Side-chain changes in a minibinder for archaeal ribosomal protein uL5

Target, large ribosomal subunit protein uL5: MNKSTMKKPQIEKVVVNMGVGSGGEDLMQAEEIMEKLTKQQPIRTHAKKNVPTFGVRQGEPIGCKTTLRGEKARDFLKRSLQVKENRIPKKSIDKNGNFSFGIDDHTGFKGIEYDPNVGIYGLDVAVTMERPGYRVKKRSKSNQKVGPDHVLTPEDTERFLENEFDVKVVEKDEQ

Starting binder, 71 residues: DDEMREVMAEQFREKAEEYVDAFERGEVTERLLRDFRNLVYRMLVNLGDSPEDKRLFRIVLKYERYLRENR

Computed backbone of the complex, before any changes:
């Protein structure tokens, strides 16, 4: 019997991003869609470099994001994974157990109807995972960069997704 | 957040490679061109200034310009 069972992983936060380009109308639509999907008002995000062929300058508002925590994060993640039919590629999980995926069509969410006047927008979902009660900071005095009890592995997240969300982690998205 | 940047960069790199492979097979559709163009916007709000991010941007923007000039 192991008495050293590690604390179960949990969601630290879910960040939802939409990048839509430099048109005030598209950005306003994205903000409305994001608020409808997440139940939380987004903030605008800005281009991180110039792209003259797109007419985009560094610092221009071309997107929006919101950060979800707690029950809102879990609820949104469940709904967004359902859009992906509860399947994500193993490559979507990084070495620290965090993961992300994109949804190309917001009307894939349950309860959202296509509106030709609004169009179709995509979003990116990024999930940070943690173990409860640990400071996940480097420079912890108890260790160099290594804190084995608080470090998540891709396998930890894979099991979390399978157990908590009925997700199948696949090697390749062919089906 | 910076810790999520790396996993998102991998996602974007996979998408970019997928689009480039399709274009090189001659599968140039209006939908793929639109999606490839939209990838630039998603990268612009999500990626930063790391050497890996800058390299990915150069690849995507060079290919987008090529497609636009050689339609």
């Amino acid at each position: 019997m192991n008495k050293s069972t590690m604390k179960k992983p949990q969601i630290e936060k879910v960040v939802v991003n939409m990048g839509v380009g430099s048109g005030g109308e598209d950005l306003m639509q994205a903000e409305e869609i994001m608020e409808k999907l997440t139940k939380q008002q987004p903030i605008r995000t800005h281009a991180k470099k110039n792209v003259p062929t797109f007419g985009v300058r560094q610092g221009e508002p071309i997107g929006c994001k919101t950060t979800l925590r707690g029950e809102k994060a879990r609820d949104f993640l469940k709904r967004s994974l359902q859009v992906k039919e509860n399947r994500i590629p193993k490559k979507s999980i990084d070495k620290n157990g965090n993961f992300s995926f994109g949804i190309d069509d917001h009307t894939g969410f349950k309860g959202i109807e296509y509106d030709p006047n609004v169009g179709i927008y995509g979003l990116d979902v990024a999930v940070t995972m943690e173990r409860p009660g640990y400071r996940v900071k480097k420079r912890s005095k108890s260790n160099q960069k290594v804190g084995p009890d608080h470090v998540l592995t891709p396998e930890d997240t894979e099991r979390f997704l399978e157990n908590e969300f009925d997700v199948k982690v696949v090697e390749k998205d062919e089906q | 957040d910076d810790e999520m940047r790396e996993v998102m960069a991998e996602q974007f790199r996979e998408k970019a490679e997928e689009y480039v492979d399709a274009f090189e097979r001659g599968e140039v559709t209006e939908r793929l061109l639109r999606d490839f163009r939209n990838l630039v916007y998603r990268m612009l709000v999500n990626l930063g200034d790391s050497p890996e991010d800058k390299r990915l941007f150069r690849i995507v923007l060079k290919y987008e310009r090529y497609l636009r000039e050689n339609r």

The binder has three helices. Helix 1 lies against target strand residues including Phe99, Ser100 and Asp124. Helix 2 reaches from the target's acidic Asp104 and Asp124, across Gly19, to its hydrophobic Val51, Phe54 and Ile62. Helix 3 sits beside target Lys49 and Phe54.

All structures and changes in binding here come from prediction, not measurement. Each trial alters the parent sequence, meaning the best binder so far, and is compared with it.

1. Binder Val45 rests on target Gly19, Thr45 and Ile62, while binder Arg37 has no steady partner. Is p.Arg37Val + p.Val45Gln a predicted gain, loss, or wash? Result: Loss. The variant cannot be placed reliably. Polar glutamine may suit this largely nonpolar spot poorly, though its effect is not isolated.

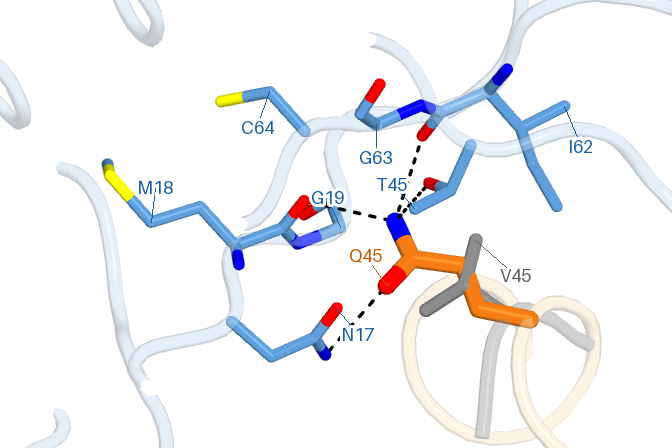
Close-up of p.Val45Gln, old side chain gray and new orange, with target Gly19, Thr45 and Ile62 in blue. Only one of the repeated predictions is pictured each time, with dashes for its possible hydrogen bonds; a bond that most other predictions lack is treated as absent in the text.

2. Binder Arg37, in helix 2, makes no lasting contact. Is p.Arg37Met expected to strengthen, weaken or preserve binding? Result: Preserves it, by this estimate. Methionine reaches target Phe54, apparently to little benefit. Ties leave the parent sequence unchanged.

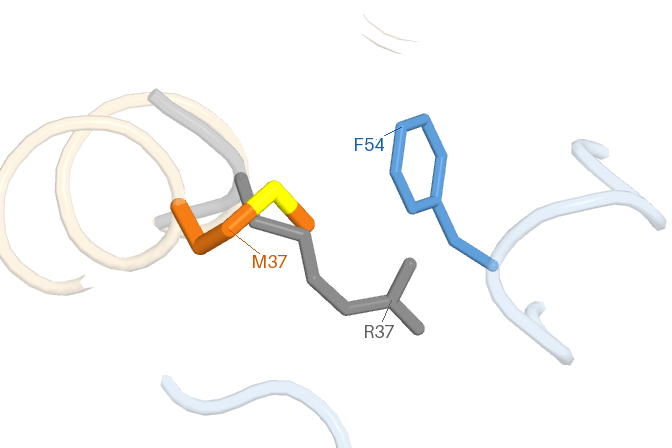
p.Arg37Met beside target Phe54.

3. Binder Tyr41 covers target Gly19, Val20, Gly21 and Phe54. Is the modelled effect of p.Tyr41Leu on affinity enhancing, neutral, or detrimental? Result: Neutral. Leucine keeps all but Gly19, suggesting that hydrophobic bulk matters more here than the ring or hydroxyl.

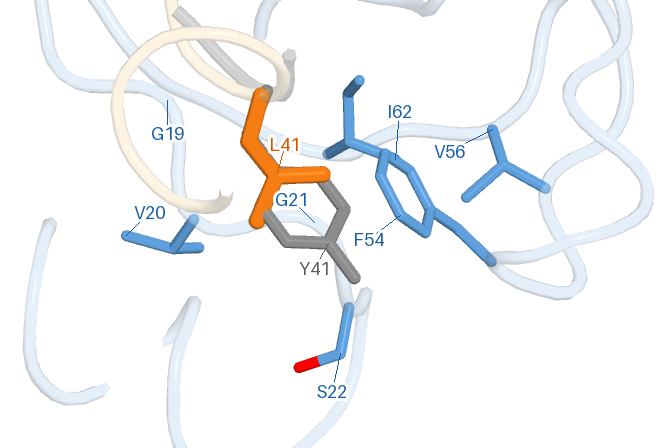
p.Tyr41Leu with target Gly19, Val20, Gly21 and Phe54.

4. Binder Met4 touches target Asn98, Ala126 and Val127. Target Lys91 forms a salt bridge with binder Glu14 and grazes binder Glu10. Is p.Met4Phe + p.Glu10Tyr + p.Glu14Asp a predicted gain, loss, or wash? Result: Wash. Phenylalanine meets target Val15 and Ala126, aspartate keeps the bridge, and tyrosine finds no steady partner. New helix 2 contacts may offset hydrogen bonds lost by binder Gln11.

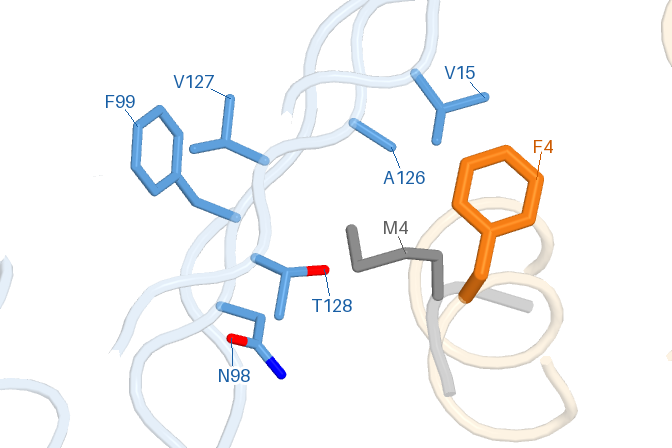
p.Met4Phe with target Val15, Asn98 and Ala126.

5. Binder Arg42 forms salt bridges with target Asp104 and Asp124, binder Phe12 touches the latter, and binder Tyr41 covers target Gly19 to Gly21 and Phe54. Should we expect p.Phe12Arg + p.Tyr41Asn + p.Arg42Tyr to strengthen, weaken or preserve binding? Result: Weakens, by this estimate. No dependable arrangement emerges, plausibly because charge pairing and hydrophobic cover go together.

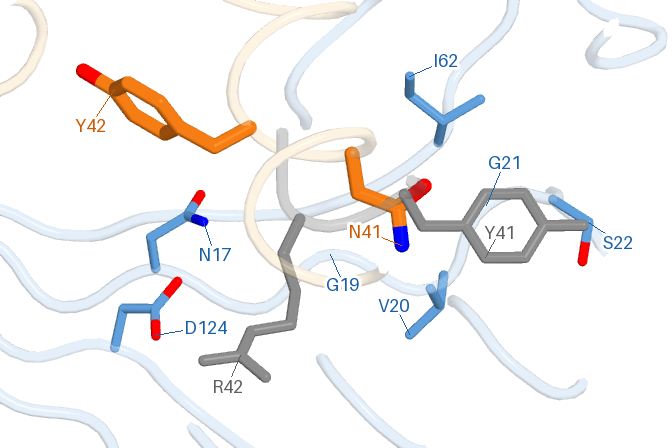
p.Tyr41Asn + p.Arg42Tyr with target Gly19, Val20 and Asp124.

6. Binder Leu47 grazes target Lys48, and binder Phe57 leans on target Lys49. Is p.Leu47His + p.Phe57Ile enhancing, neutral, or detrimental for computed affinity? Result: Detrimental. The binder's placement becomes uncertain, which these modest contacts do not explain.

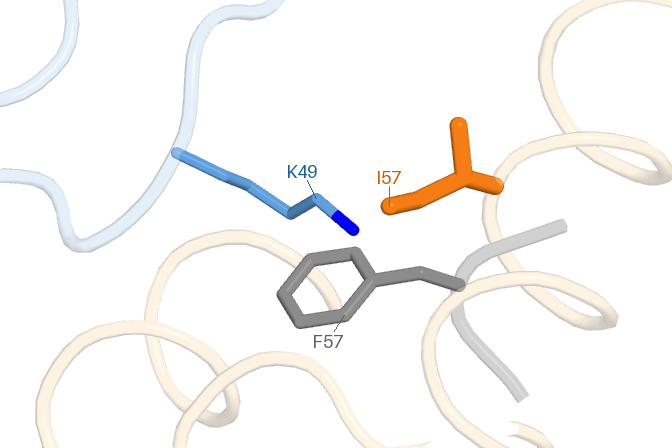
p.Phe57Ile overlaid on the parent's pose, near target Lys49.

7. Binder Glu14 pairs with target Lys91. In helix 3, Asp53 lacks a steady partner and Lys54 brushes target Lys49. Is p.Glu14Met + p.Asp53Ser + p.Lys54Arg a predicted gain, loss, or wash? Result: A large gain, making this the parent sequence. The binder shifts, setting serine against target Phe54 and arginine against target Thr53, while methionine gives up the salt bridge. Removing a charge near an aromatic ring may help, but no single change can take the credit.

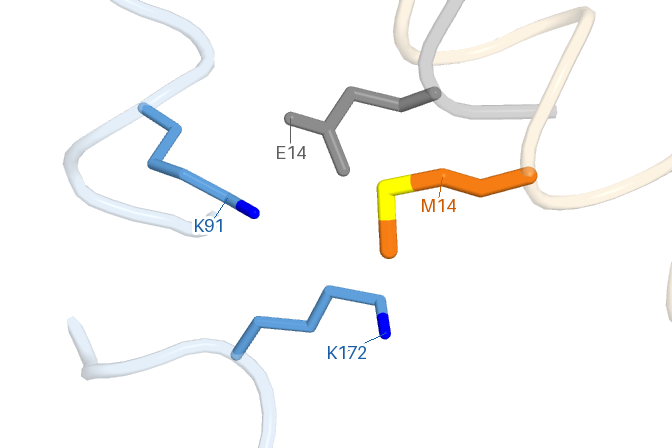
p.Glu14Met with target Lys91 and Lys172.

8. Binder Glu3 now touches target Asp94 and Lys95, binder Asn38 hydrogen-bonds to the backbone of target Ile120, and binder Arg54 meets target Thr53. Is p.Glu3Gln + p.Asn38Ile + p.Arg54Glu expected to strengthen, weaken or preserve binding? Result: Weakens, by this estimate. Glutamine adds a hydrogen bond to the target Lys95 backbone, and glutamate still reaches target Thr53. Isoleucine's inability to keep asparagine's bond, or the charge reversal, may be responsible.

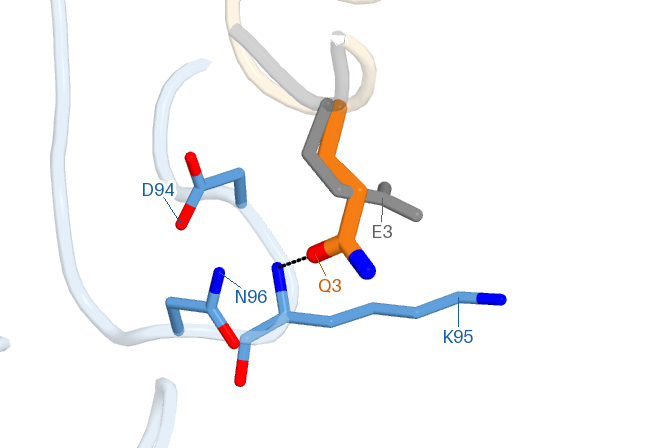
p.Glu3Gln with target Asp94, Lys95 and Asn96.

9. Binder Ser53 sits against target Phe54. How would you classify p.Ser53Ile for predicted affinity: enhancing, neutral, or detrimental? Result: Detrimental. Isoleucine still touches the ring, but binder Glu3 now lies near the like charge of target Asp94. The branched side chain may be too bulky, nudging the binder aside.

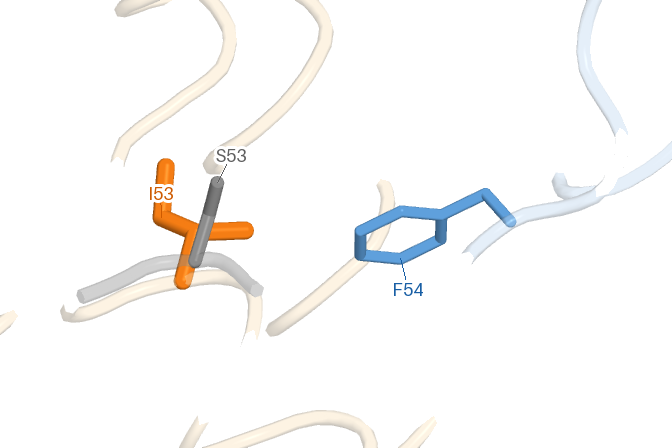
p.Ser53Ile beside target Phe54.

10. Binder Arg42 bridges target Asp104 and Asp124, and the binder's loop residue Asp49 touches target Val51. Is p.Arg42His + p.Asp49Trp a computed gain, loss, or wash? Result: A large loss. No reliable placement is found. Shorter, mostly uncharged histidine probably cannot keep the bridges, though tryptophan's bulk could also contribute.

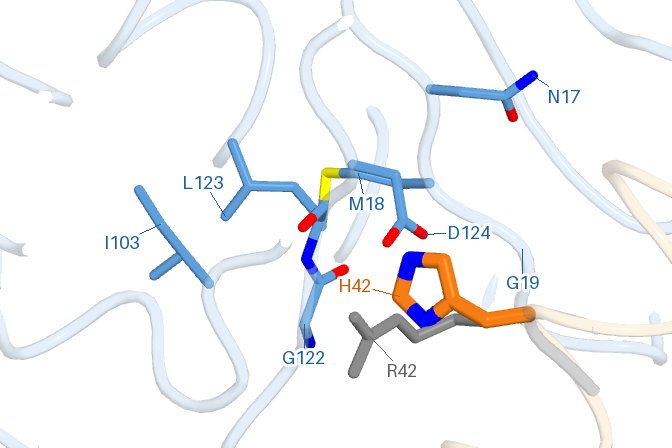
p.Arg42His overlaid on the parent's pose, with target Gly19, Gly122 and Asp124.

11. Binder Arg54 rests on target Thr53. By your estimate, does p.Arg54Met strengthen, weaken or preserve binding? Result: Weakens it greatly, in the prediction. Methionine holds no steady contact, and the binder's Ser53 and Glu3 lose their packing too. Arginine seems to support the shifted pose.

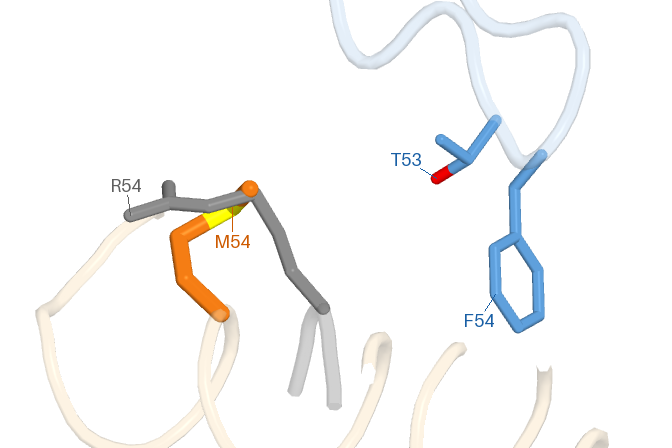
p.Arg54Met with target Thr53 and Phe54.

12. Binder Met4 lies on target Asn98, Phe99 and Ser100, and binder Arg54 on target Thr53. Is p.Met4Phe + p.Arg54Met enhancing, neutral, or detrimental for modelled affinity? Result: Strongly detrimental. The complex cannot be modelled with confidence. Given trial 11, losing arginine could be enough to explain this.

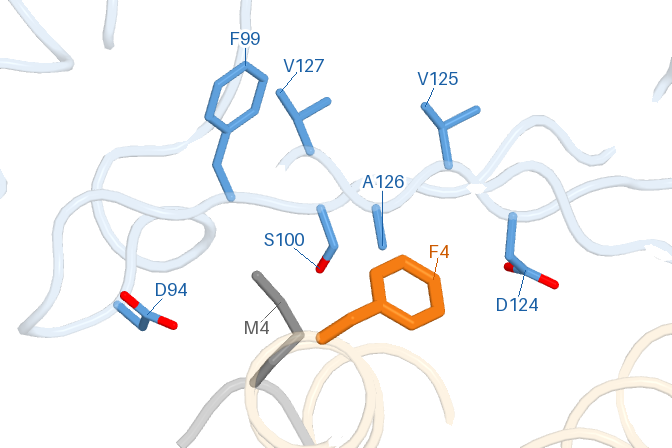
p.Met4Phe overlaid on the parent's pose, with target Phe99, Ser100 and Ala126.

13. Binder Arg58, in helix 3, only skims target Thr53. Is p.Arg58Thr a predicted gain, loss, or wash? Result: Wash. Threonine makes no lasting contact, so this position appears peripheral.

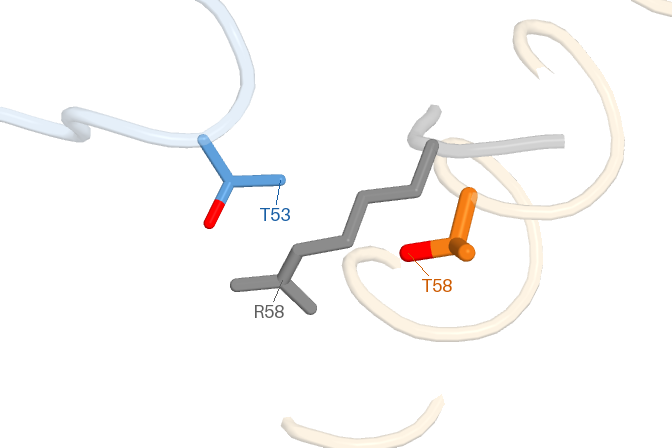
p.Arg58Thr near target Thr53.

14. Binder Glu3 lies against target Asp94 and Lys95, and binder Ser53 against target Phe54. Is p.Glu3Ser + p.Ser53Ala expected to strengthen, weaken or preserve binding? Result: Strengthens, by this estimate, and becomes the parent sequence. The new serine hydrogen-bonds to target Asp94 and Asn96, the backbone of binder Met4 bonds to the same aspartate, and alanine keeps the ring contact. Less charge repulsion, a better nonpolar fit, or both may be at work.

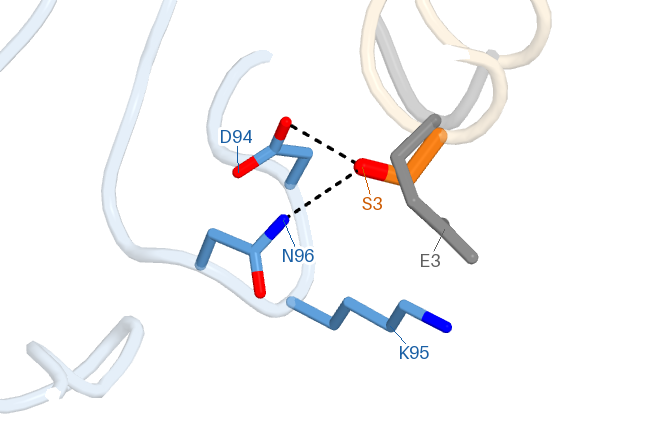
p.Glu3Ser with target Asp94, Lys95 and Asn96.

15. Binder Asp35, in helix 2, has no steady partner. Is p.Asp35Ile enhancing, neutral, or detrimental for computed affinity? Result: Enhancing, and it joins the parent sequence. Isoleucine settles on target Asp104 and Ile120, while binder Asn38 moves its hydrogen bonding to the backbone of target Gly19 and Gly122. The change probably adds hydrophobic contact while removing a negative charge near an acidic patch.

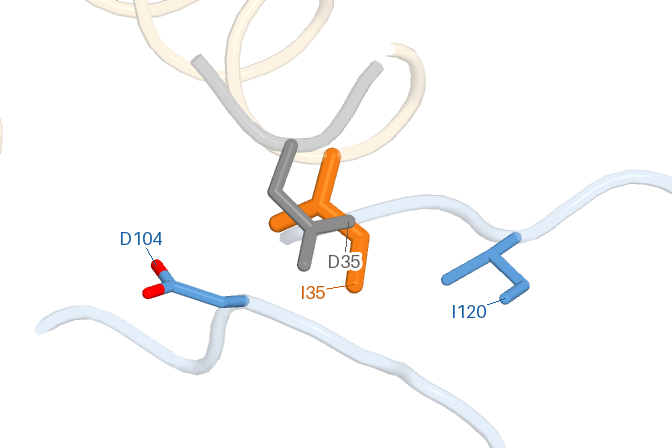
p.Asp35Ile with target Asp104 and Ile120.

16. Along binder helix 2, Arg34 brushes target Ile120, Val40 meets target Phe54, and Val45 meets target Gly19 and Ile62. Is p.Arg34Asn + p.Val40Leu + p.Val45Leu a predicted gain, loss, or wash? Result: Wash. Asparagine has no stable contact. Both leucines keep the valines' partners, and binder Leu45 adds target Asn17, suggesting room for slightly larger hydrophobic groups.

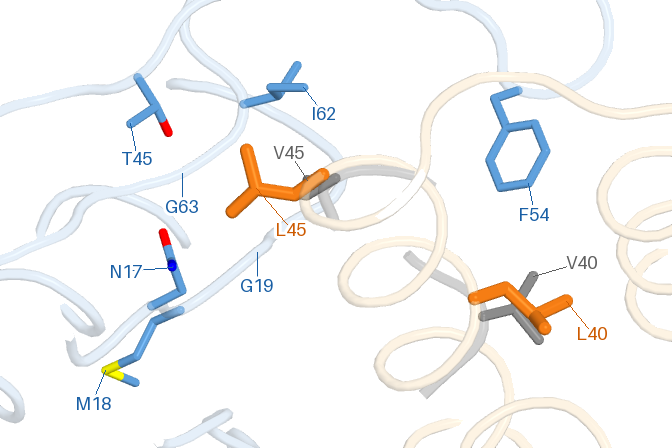
p.Val40Leu + p.Val45Leu with target Asn17, Gly19, Phe54 and Ile62.

17. Binder Ser3 touches target Asp94 and Lys95, while binder Glu18 has no regular partner. Should we expect p.Ser3Asp + p.Glu18Arg to strengthen, weaken or preserve binding? Result: Preserves it, by this estimate. Aspartate retains target Asp94, and arginine hydrogen-bonds to the backbone of target Gln175. Either the effects cancel or an acid at binder position 3 costs little.

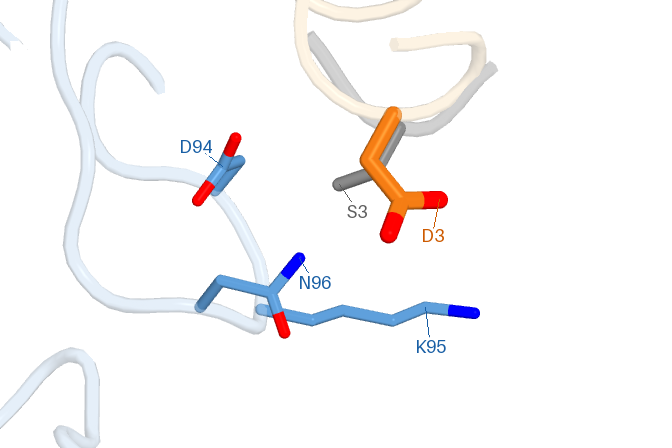
p.Ser3Asp with target Asp94, Lys95 and Asn96.

18. Binder Met4 contacts target Asp94 and Asn98 to Ser100; binder Tyr41 covers target Val20, Gly21 and Phe54; binder Arg54 meets target Thr53. Is p.Met4Tyr + p.Tyr41Phe + p.Arg54Thr enhancing, neutral, or detrimental for predicted affinity? Result: Detrimental. Phenylalanine keeps the same partners, the new tyrosine moves its packing to target Ala126, and threonine only grazes target Thr53 and Phe54. Losing arginine is a likely cause, though not isolated here.

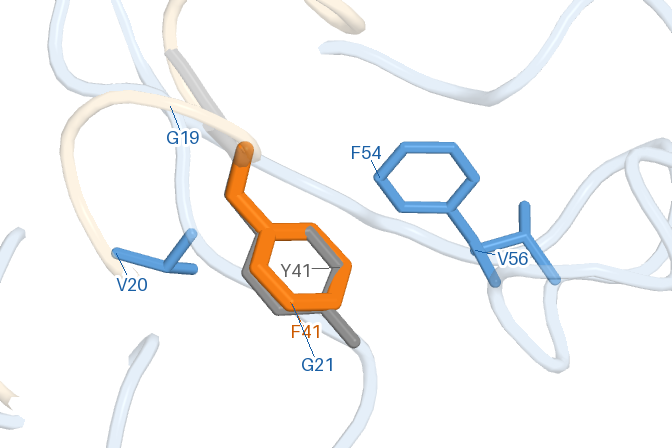
p.Tyr41Phe with target Val20, Gly21 and Phe54.

The best design comes from trial 15 and carries p.Glu3Ser + p.Glu14Met + p.Asp35Ile + p.Asp53Ala + p.Lys54Arg. It is predicted to bind far better than the start, with a confidently modelled interface.

Final binder: DDSMREVMAEQFRMKAEEYVDAFERGEVTERLLRIFRNLVYRMLVNLGDSPEARRLFRIVLKYERYLRENR

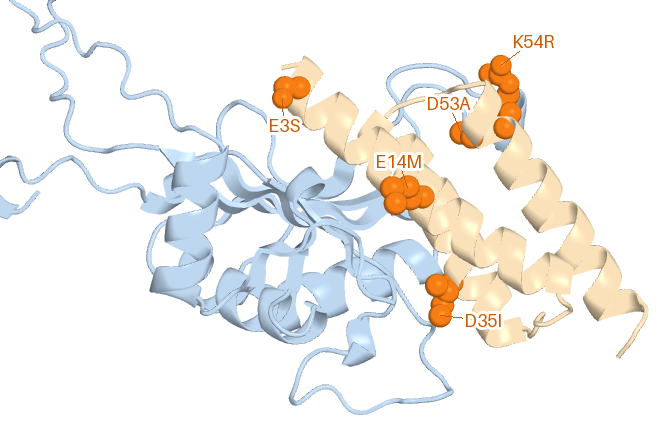
The whole final complex, target pale blue and binder pale orange, with side chains that differ from the start as orange spheres.

What does this target want? In binder helix 2, the predictions favor Arg42 facing target Asp104 and Asp124, and Asn38 bonding to target backbone, although neither is changed alone. Around them they favor hydrophobic side chains: binder Ile35 against target Ile120, and binder positions 40, 41, 44 and 45 over the surface that includes target Gly19, Phe54 and Ile62. In helix 3, they favor a small, uncharged residue at 53 and arginine at 54, against target Phe54 and Thr53. In helix 1, more tentatively, they favor Ser3 and Met4 beside the target's Asp94 loop.

The predictions argue most directly against replacing binder Arg54 or putting a bulky, branched residue at 53. Combined changes also caution against removing Arg42 or making binder positions 41 and 45 polar.